# Binding a Paenibacillus recombinase domain

A phenylalanine sits in a loop of the target, near a helix lined with hydrophobic side chains. The target is a resolvase/invertase-type recombinase catalytic domain-containing protein from an unclassified Paenibacillus, and the binder is a three-helix miniprotein of 68 residues. Every structure and binding outcome here is computed, not measured.

Target sequence: MRCGYIKAKNLREIDGFKSSGQYDKLYVDLIDSQGKTKDRELKRLFAEASKGDTLVIKSFDSACNSSSELCSFLETCKEKGLLLASGDEVEAERLLLDEGYEILRFVTDFVQAKDKVKVKKLGRPQLSYPDNFWQVYLKFRQYEGTGINSHQASEELGININTFYKLVREFEL

Starting binder: GLSPREARARAELRGLKEFLEEVQERAEEGEISEDESREAALERMAEMAEESDSVILKMILNFILSQQ

Modelled complex:
């Protein structure tokens, strides 16, 4: 099974990922302007995936926020027996099988051991997507199911309607 | 078995590990500084990212380099 995963800040990134390849299932985590997300869909992907499934990503910038996240991501892929592919590639690579992951872990640890710890600087106050925003958005725009109006969408998300419209505007930019 | 592309990528990874082990040994012996060992590692990774035909290996290396 080909499982696509993307951390995306807007609809354009999601649409680009969807059109670049074929997926049996697509998992999307939405991120704010600071790159933050709860990784709810990534956790669901790892819980649902089976050994031999292919995990498809666009890039590690779209899947991870740090080298530490990269290591955790690759370790989980190895533990689950997942193959990795780029959205632009038909064939999955077995890079993580056997000694491959251990070498990548050594390389990553080597570089990290020589770096200073960096503190991420917070920007201006940010609008955050609710956890289920993507699923509700699909219903709102009638991409999935029979559709819902903005009042129903804002109620399902637990936010006021003005906030909902602001989120939609930001998401669609 | 591995495809030819996968086999080359695996060999590239083994070569990188051996290179880093050598660089670490030289740093431990005082032949080079820790900063020099880090720069050598990053330079080798950049070369591999440019030369490898493994898409996944290139993506991993470029991501690690971007975090520096």
């Amino acid at each position: 099974m080909r499982c696509g995963y993307i951390k995306a800040k807007n609809l354009r990134e999601i649409d680009g990922f969807k059109s670049s390849g074929q997926y049996d299932k697509l998992y999307v985590d939405l991120i704010d302007s600071q790159g933050k997300t709860k990784d709810r869909e990534l956790k669901r992907l790892f819980a649902e995936a089976s050994k031999g499934d292919t995990l498809v990503i666009k890039s590690f910038d779209s899947a991870c926020n740090s080298s530490s996240e990269l290591c955790s991501f690759l370790e989980t892929c190895k533990e689950k027996g997942l193959l990795l592919a780029s959205g632009d590639e038909v064939e999955a690579e077995r890079l993580l099988l056997d000694e491959g992951y251990e070498i990548l872990r050594f390389v990553t640890d080597f570089v990290q051991a020589k770096d200073k710890v960096k503190v991420k600087k917070l920007g201006r106050p940010q609008l955050s997507y609710p956890d289920n925003f993507w699923q509700v958005y699909l219903k709102f725009r009638q991409y999935e199911g029979t559709g819902i109006n903005s009042h129903q969408a804002s109620e399902e998300l637990g936010i006021n309607i003005n906030t909902f419209y602001k989120l939609v505007r930001e998401f669609e930019l | 078995g591995l495809s030819p592309r996968e086999a080359r990528a695996r060999a590239e990874l083994r070569g990188l590990k051996e290179f880093l082990e050598e660089v670490q040994e030289r740093a431990e012996e005082g032949e080079i500084s820790e900063d020099e060992s880090r720069e050598a590692a990053l330079e080798r990774m950049a070369e591999m990212a440019e030369e490898s035909d493994s898409v996944i290996l290139k993506m991993i290396l470029n991501f690690i380099l971007s975090q520096q």

The phenylalanine is target F60. Substitutions always refer to the binder, and each candidate is compared with the working design, the best so far.

## Helix 1 and its neighbours

What does R5S/A9Q/K17R/I60M do?

Prediction: It destabilizes the complex. In helix 1, S5 lacks arginine's salt bridges to target E89 and E93, while R17 keeps lysine's partners. In helix 3, M60 loses target L104. Either loss could contribute.

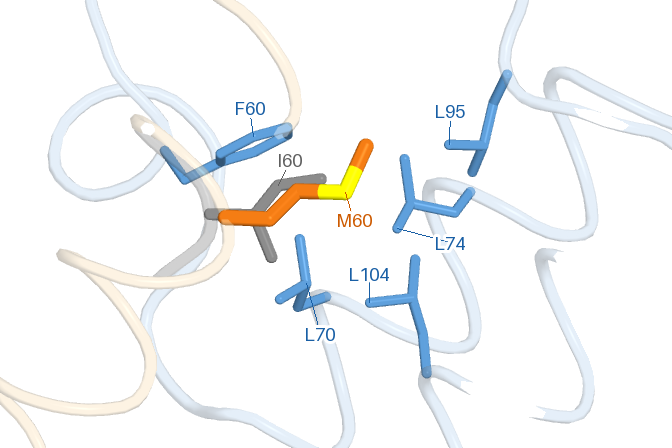
I60M beside target F60, L74 and L104, with the old side chain gray, the new one orange and target residues blue. Each close-up shows one of several predicted models, with close polar atoms joined by dashes; some don't hold up in repeat predictions, and the text doesn't count them.

How does R5K/Q67K fare?

Prediction: The pair is harmless, but the working design stays. K5 preserves the salt bridges to target E89 and E93, suggesting that either positive side chain serves. Position 67, in helix 3, only grazes the target before and after.

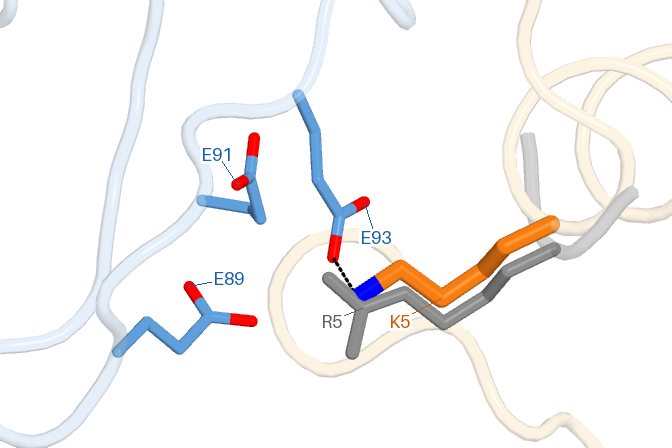
R5K with target E89, E91 and E93.

What follows from L16M alone?

Prediction: Binding is boosted, and M16 is carried forward. Both side chains rest against target V107 from helix 1, so local contacts do not explain the gain. Elsewhere, binder I56 gains a backbone hydrogen bond to target E93.

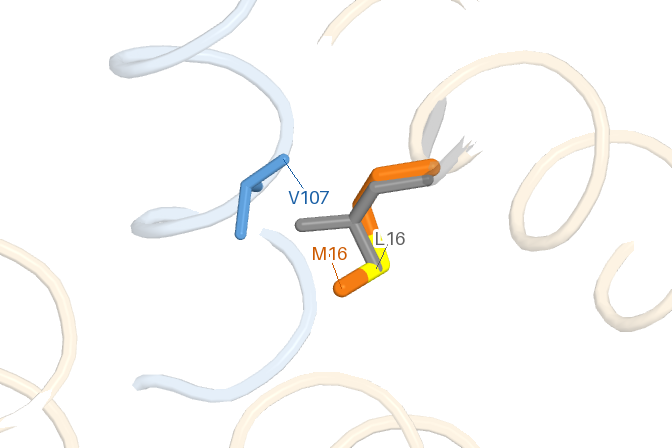
L16M with target V107.

## Around the target's loops

What happens with R10M/M16L/E34Y/M59D?

Prediction: Affinity is higher, and this becomes the working design, with leucine back at 16. In helix 3, D59 adds hydrogen bonds to target S86 and the F60 backbone, which methionine's side chain did not make. M10 gives up arginine's hydrogen bonds to the target backbone, and Y34 in helix 2 has no lasting contact. D59 is a plausible contributor, though it is not isolated.

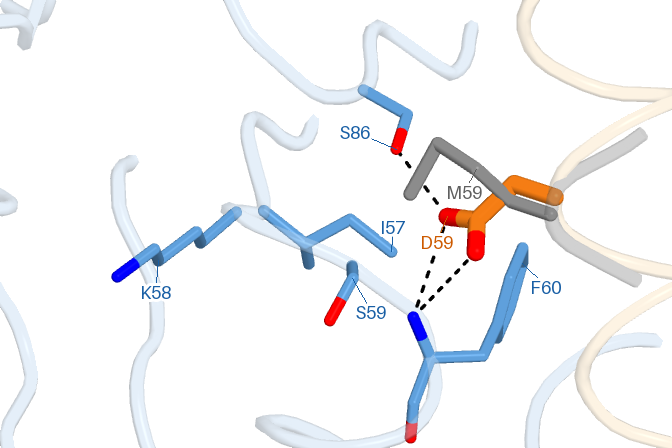
M59D with target S59, F60 and S86.

What is the effect of E6A?

Prediction: It diminishes binding. From helix 1, glutamate forms a salt bridge with target R94 and a hydrogen bond to its backbone. Alanine can make neither, and binder R5 also loses its bridge to target E93. E6 appears to anchor this end of the helix.

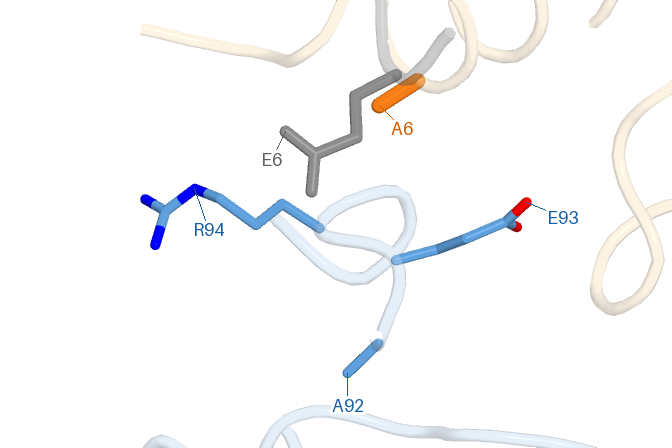
E6A with target A92, E93 and R94.

Where does V23L/Q24I/V55G/F63Y lead?

Prediction: The set is harmful. In helix 1, L23 loses target F110 while I24 adds target F106. In helix 3, G55 gives up packing against target S86 and E89, and glycine may loosen the helix. Y63 adds a hydrogen bond to the target S66 backbone, but binder D59 loses its bond to the target F60 backbone.

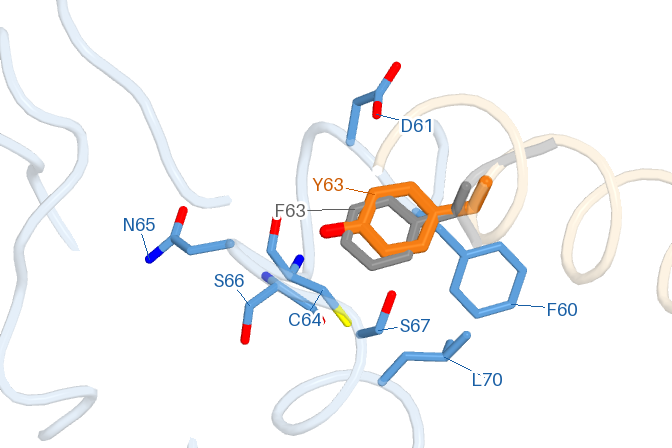
F63Y with target F60, D61, C64, S66 and L70.

How does the complex respond to L20Q/D59V?

Prediction: It is strongly destabilized, and the binder sits in a different pose. Polar Q20 in helix 1 keeps target F110 but loses F106 and V107. Valine cannot reproduce the side-chain hydrogen bonds of D59. Both substitutions arguably mismatch their surroundings.

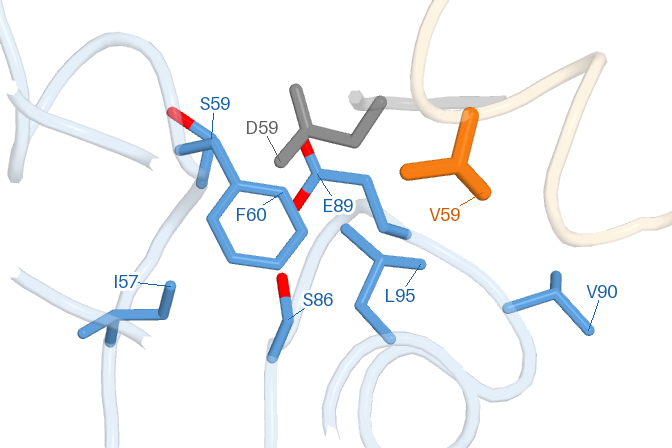
D59V with target S59, F60, S86, E89 and L95.

## Helix 3 and the hydrophobic surface

What comes of E6T/E21V/I60F/Q67L?

Prediction: Affinity is lower. T6 lacks glutamate's polar bonds to target R94, while V21 in helix 1 still meets target F106. The binder's new F60 trades target L74 for L70 and V107, and L67 gains packing. Losing E6 may outweigh those additions, or the ring may fit poorly.

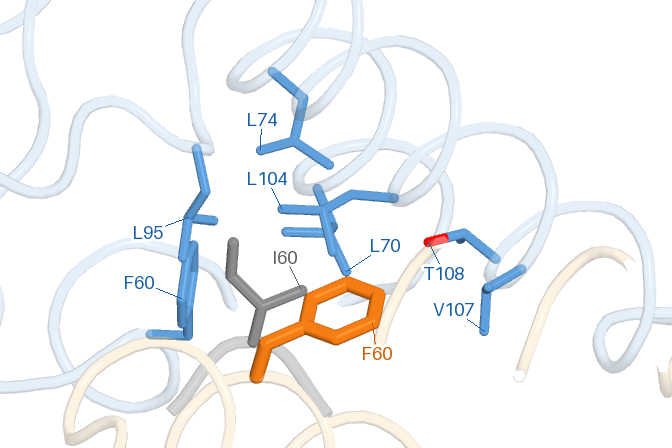
Binder I60F with target F60, L70, L74, L104 and V107.

What about E6Q/R14Y/I56M/I64V?

Prediction: Binding is greatly diminished. Q6 only brushes target R94, and binder R5 loses its salt bridges. Y14 in helix 1 replaces a salt bridge to target E99 with a hydrogen bond. In helix 3, M56 trades target S86 for F60, and shorter V64 retreats from target L70. Lost charge pairing is one likely cost.

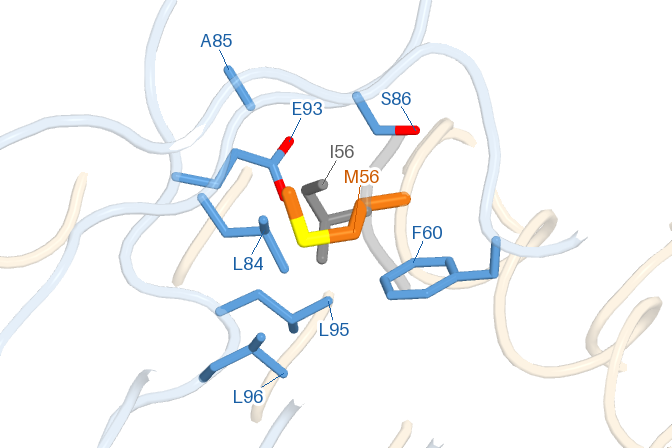
I56M with target F60, L84, S86, E93 and L95.

What does I56L/I60V change?

Prediction: The pair stabilizes the complex and joins the working design. L56 keeps target L84 and E93, drops A85, S86 and L95, and reaches F60. V60 keeps target F60 and L104 and exchanges L74 for L70. Both remain hydrophobic, so better shape fit may explain the gain, even as binder E6 loses its salt bridge.

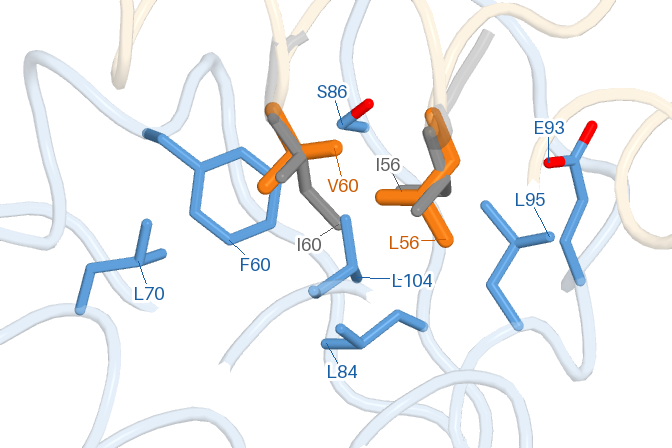
I56L and I60V with target F60, L70, L84, E93 and L104.

How does E18A/L20V/S33T/L65I compare?

Prediction: It is harmless, and the working design is retained. Binder positions 18, 33 and 65 have no persistent target contact in either form. V20 loses target V107 but still meets F106 and F110, so a smaller hydrophobic residue seems sufficient.

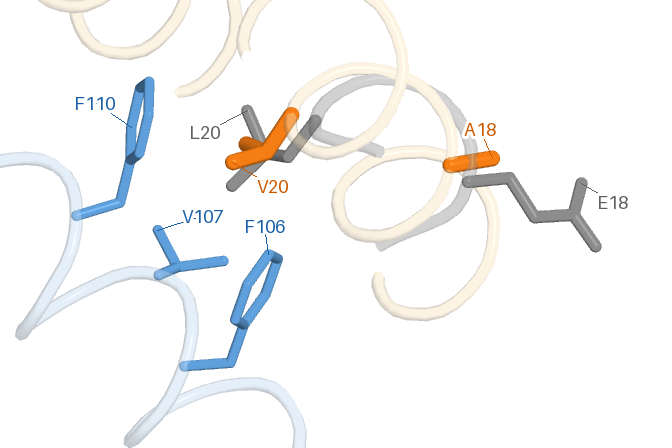
L20V and E18A, with target F106, V107 and F110.

What results from K17Q/V55P/L56F/V60T?

Prediction: Affinity is much lower. Q17 and P55 keep their partners, and F56 adds target L95 and L104. T60 loses target L70 and puts a hydroxyl among hydrophobic residues. That polarity, crowding by F56 or backbone strain from proline could be responsible.

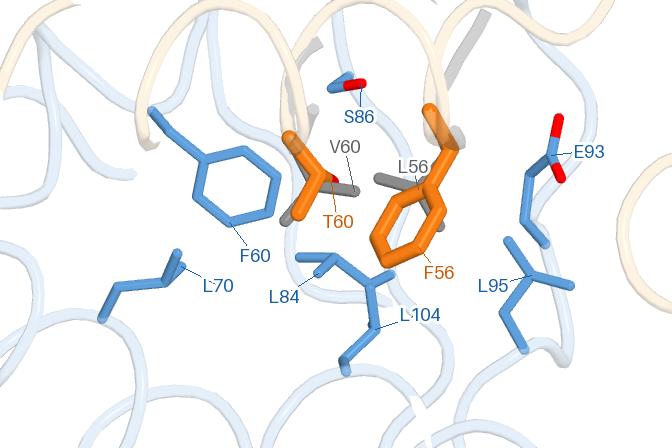
L56F and V60T with target F60, L70, L84, L95 and L104.

## Helices 1 and 2 and the edges of the site

What does E21L/S37V/A41V/L56K bring?

Prediction: It is very harmful, and no reliable pose emerges, so the new contacts are unknown. Previously, E21 met target F106, and A41 in helix 2 lay against target F110, with S37 just in reach. Lysine at 56 would put a charge beside target F60 and L84, a plausible penalty.

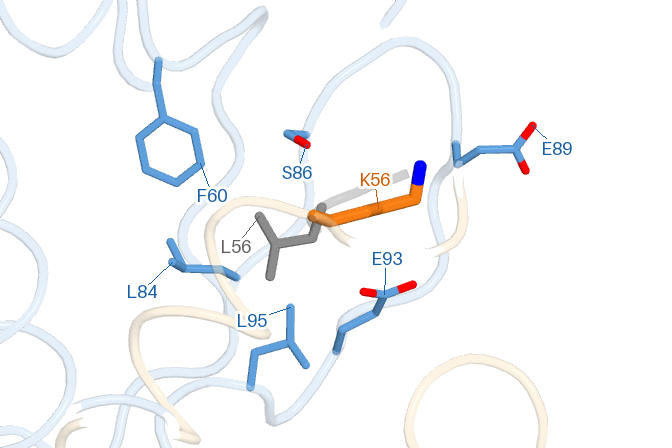
L56K, laid onto the earlier design's pose, with target F60, L84 and E93.

What is the outcome of L42A?

Prediction: It destabilizes the complex. Leucine in helix 2 reaches target V111, whereas alanine falls short. Binder R38 also loses its hydrogen bond to the V111 backbone, suggesting that L42 helps seat this helix.

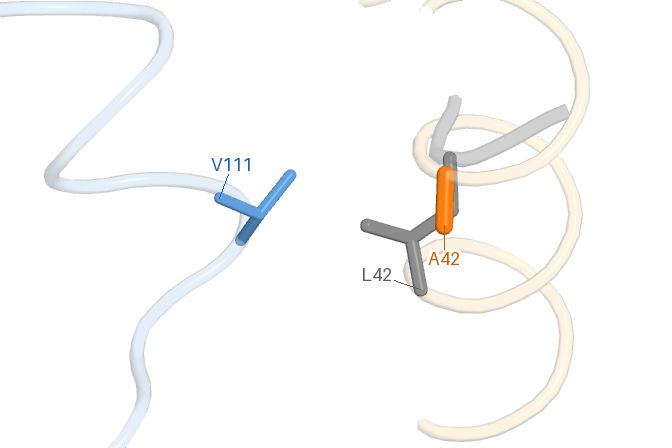
L42A with target V111.

How does E6M/L16A/R38K/V55A perform?

Prediction: Binding is sharply diminished. M6 loses target R94, and A16 no longer reaches target V107. K38 keeps the hydrogen bond to the target V111 backbone but not the packing, while A55 still touches target E89. These losses may add up.

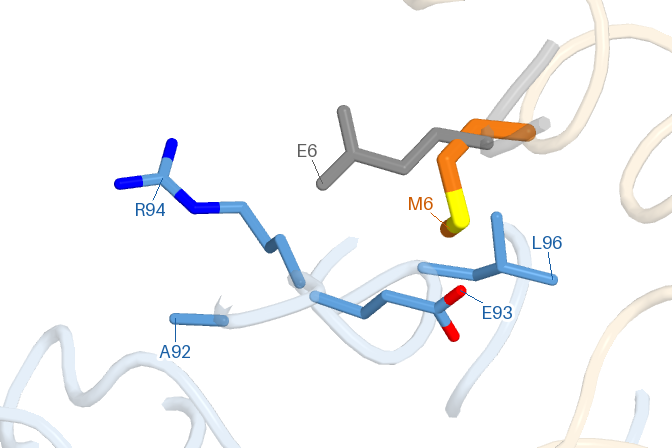
E6M with target A92, E93, R94 and L96.

What happens with G1S/M10R/L20V/Q24I?

Prediction: The set is helpful and becomes the working design. Restored R10 hydrogen-bonds to the backbone of target R94, L95 and L97 and forms a salt bridge with E99, where methionine offered only packing. V20 drops target V107, but I24 spans target F106 and F110. S1, like glycine, merely grazes target R94. Credit cannot be assigned to one substitution.

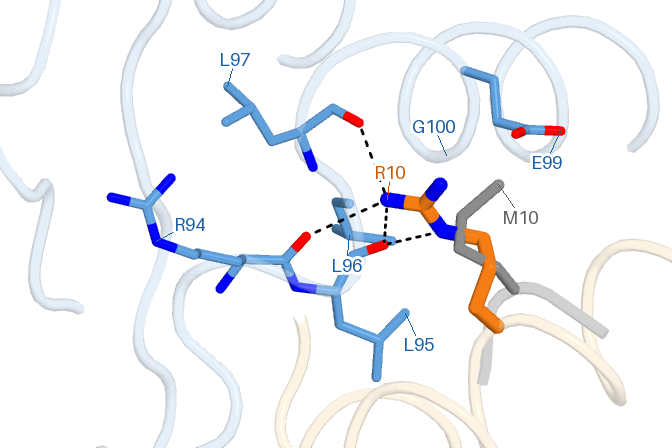
M10R with target R94, L95, L97 and E99.

## What the target asks of a binder

That last candidate is the best overall, with predicted affinity far higher than at the start and a confidently modelled interface. Its net substitutions are G1S/L20V/Q24I/E34Y/I56L/M59D/I60V.

Final binder: SLSPREARARAELRGLKEFVEEVIERAEEGEISYDESREAALERMAEMAEESDSVLLKDVLNFILSQQ

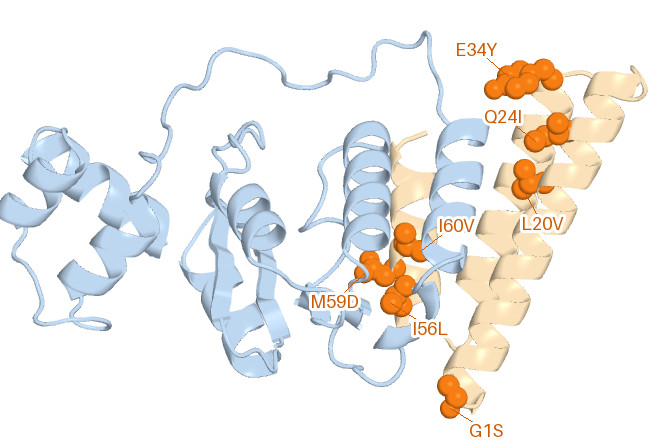
The final complex, with the target pale blue, the binder pale orange and side chains that differ from the start as orange spheres.

The predictions favor hydrophobic cover for the target helix bearing I103, F106, V107, F110 and V111. Binder L13, V20, I24 and L42 supply it, along with leucine or methionine at 16. Around target F60, L70 and L84, they favor moderately sized aliphatic residues, binder L56 and V60, alongside the ring of binder F63.

Polar groups are favored where the target offers partners: binder D59 for target S86 and the F60 backbone, and binder E6 and R10 for the stretch around target R94. E6 has the firmer support, since every candidate replacing it has lower predicted affinity, while methionine at 10 appears in an improved design.

The predictions argue most directly against alanine at binder positions 6 and 42. With less certainty, because the substitutions come in groups, they disfavor polar or charged residues at 20, 56 and 60, aromatic rings at 56 and 60, valine at 59, and glycine or proline at 55.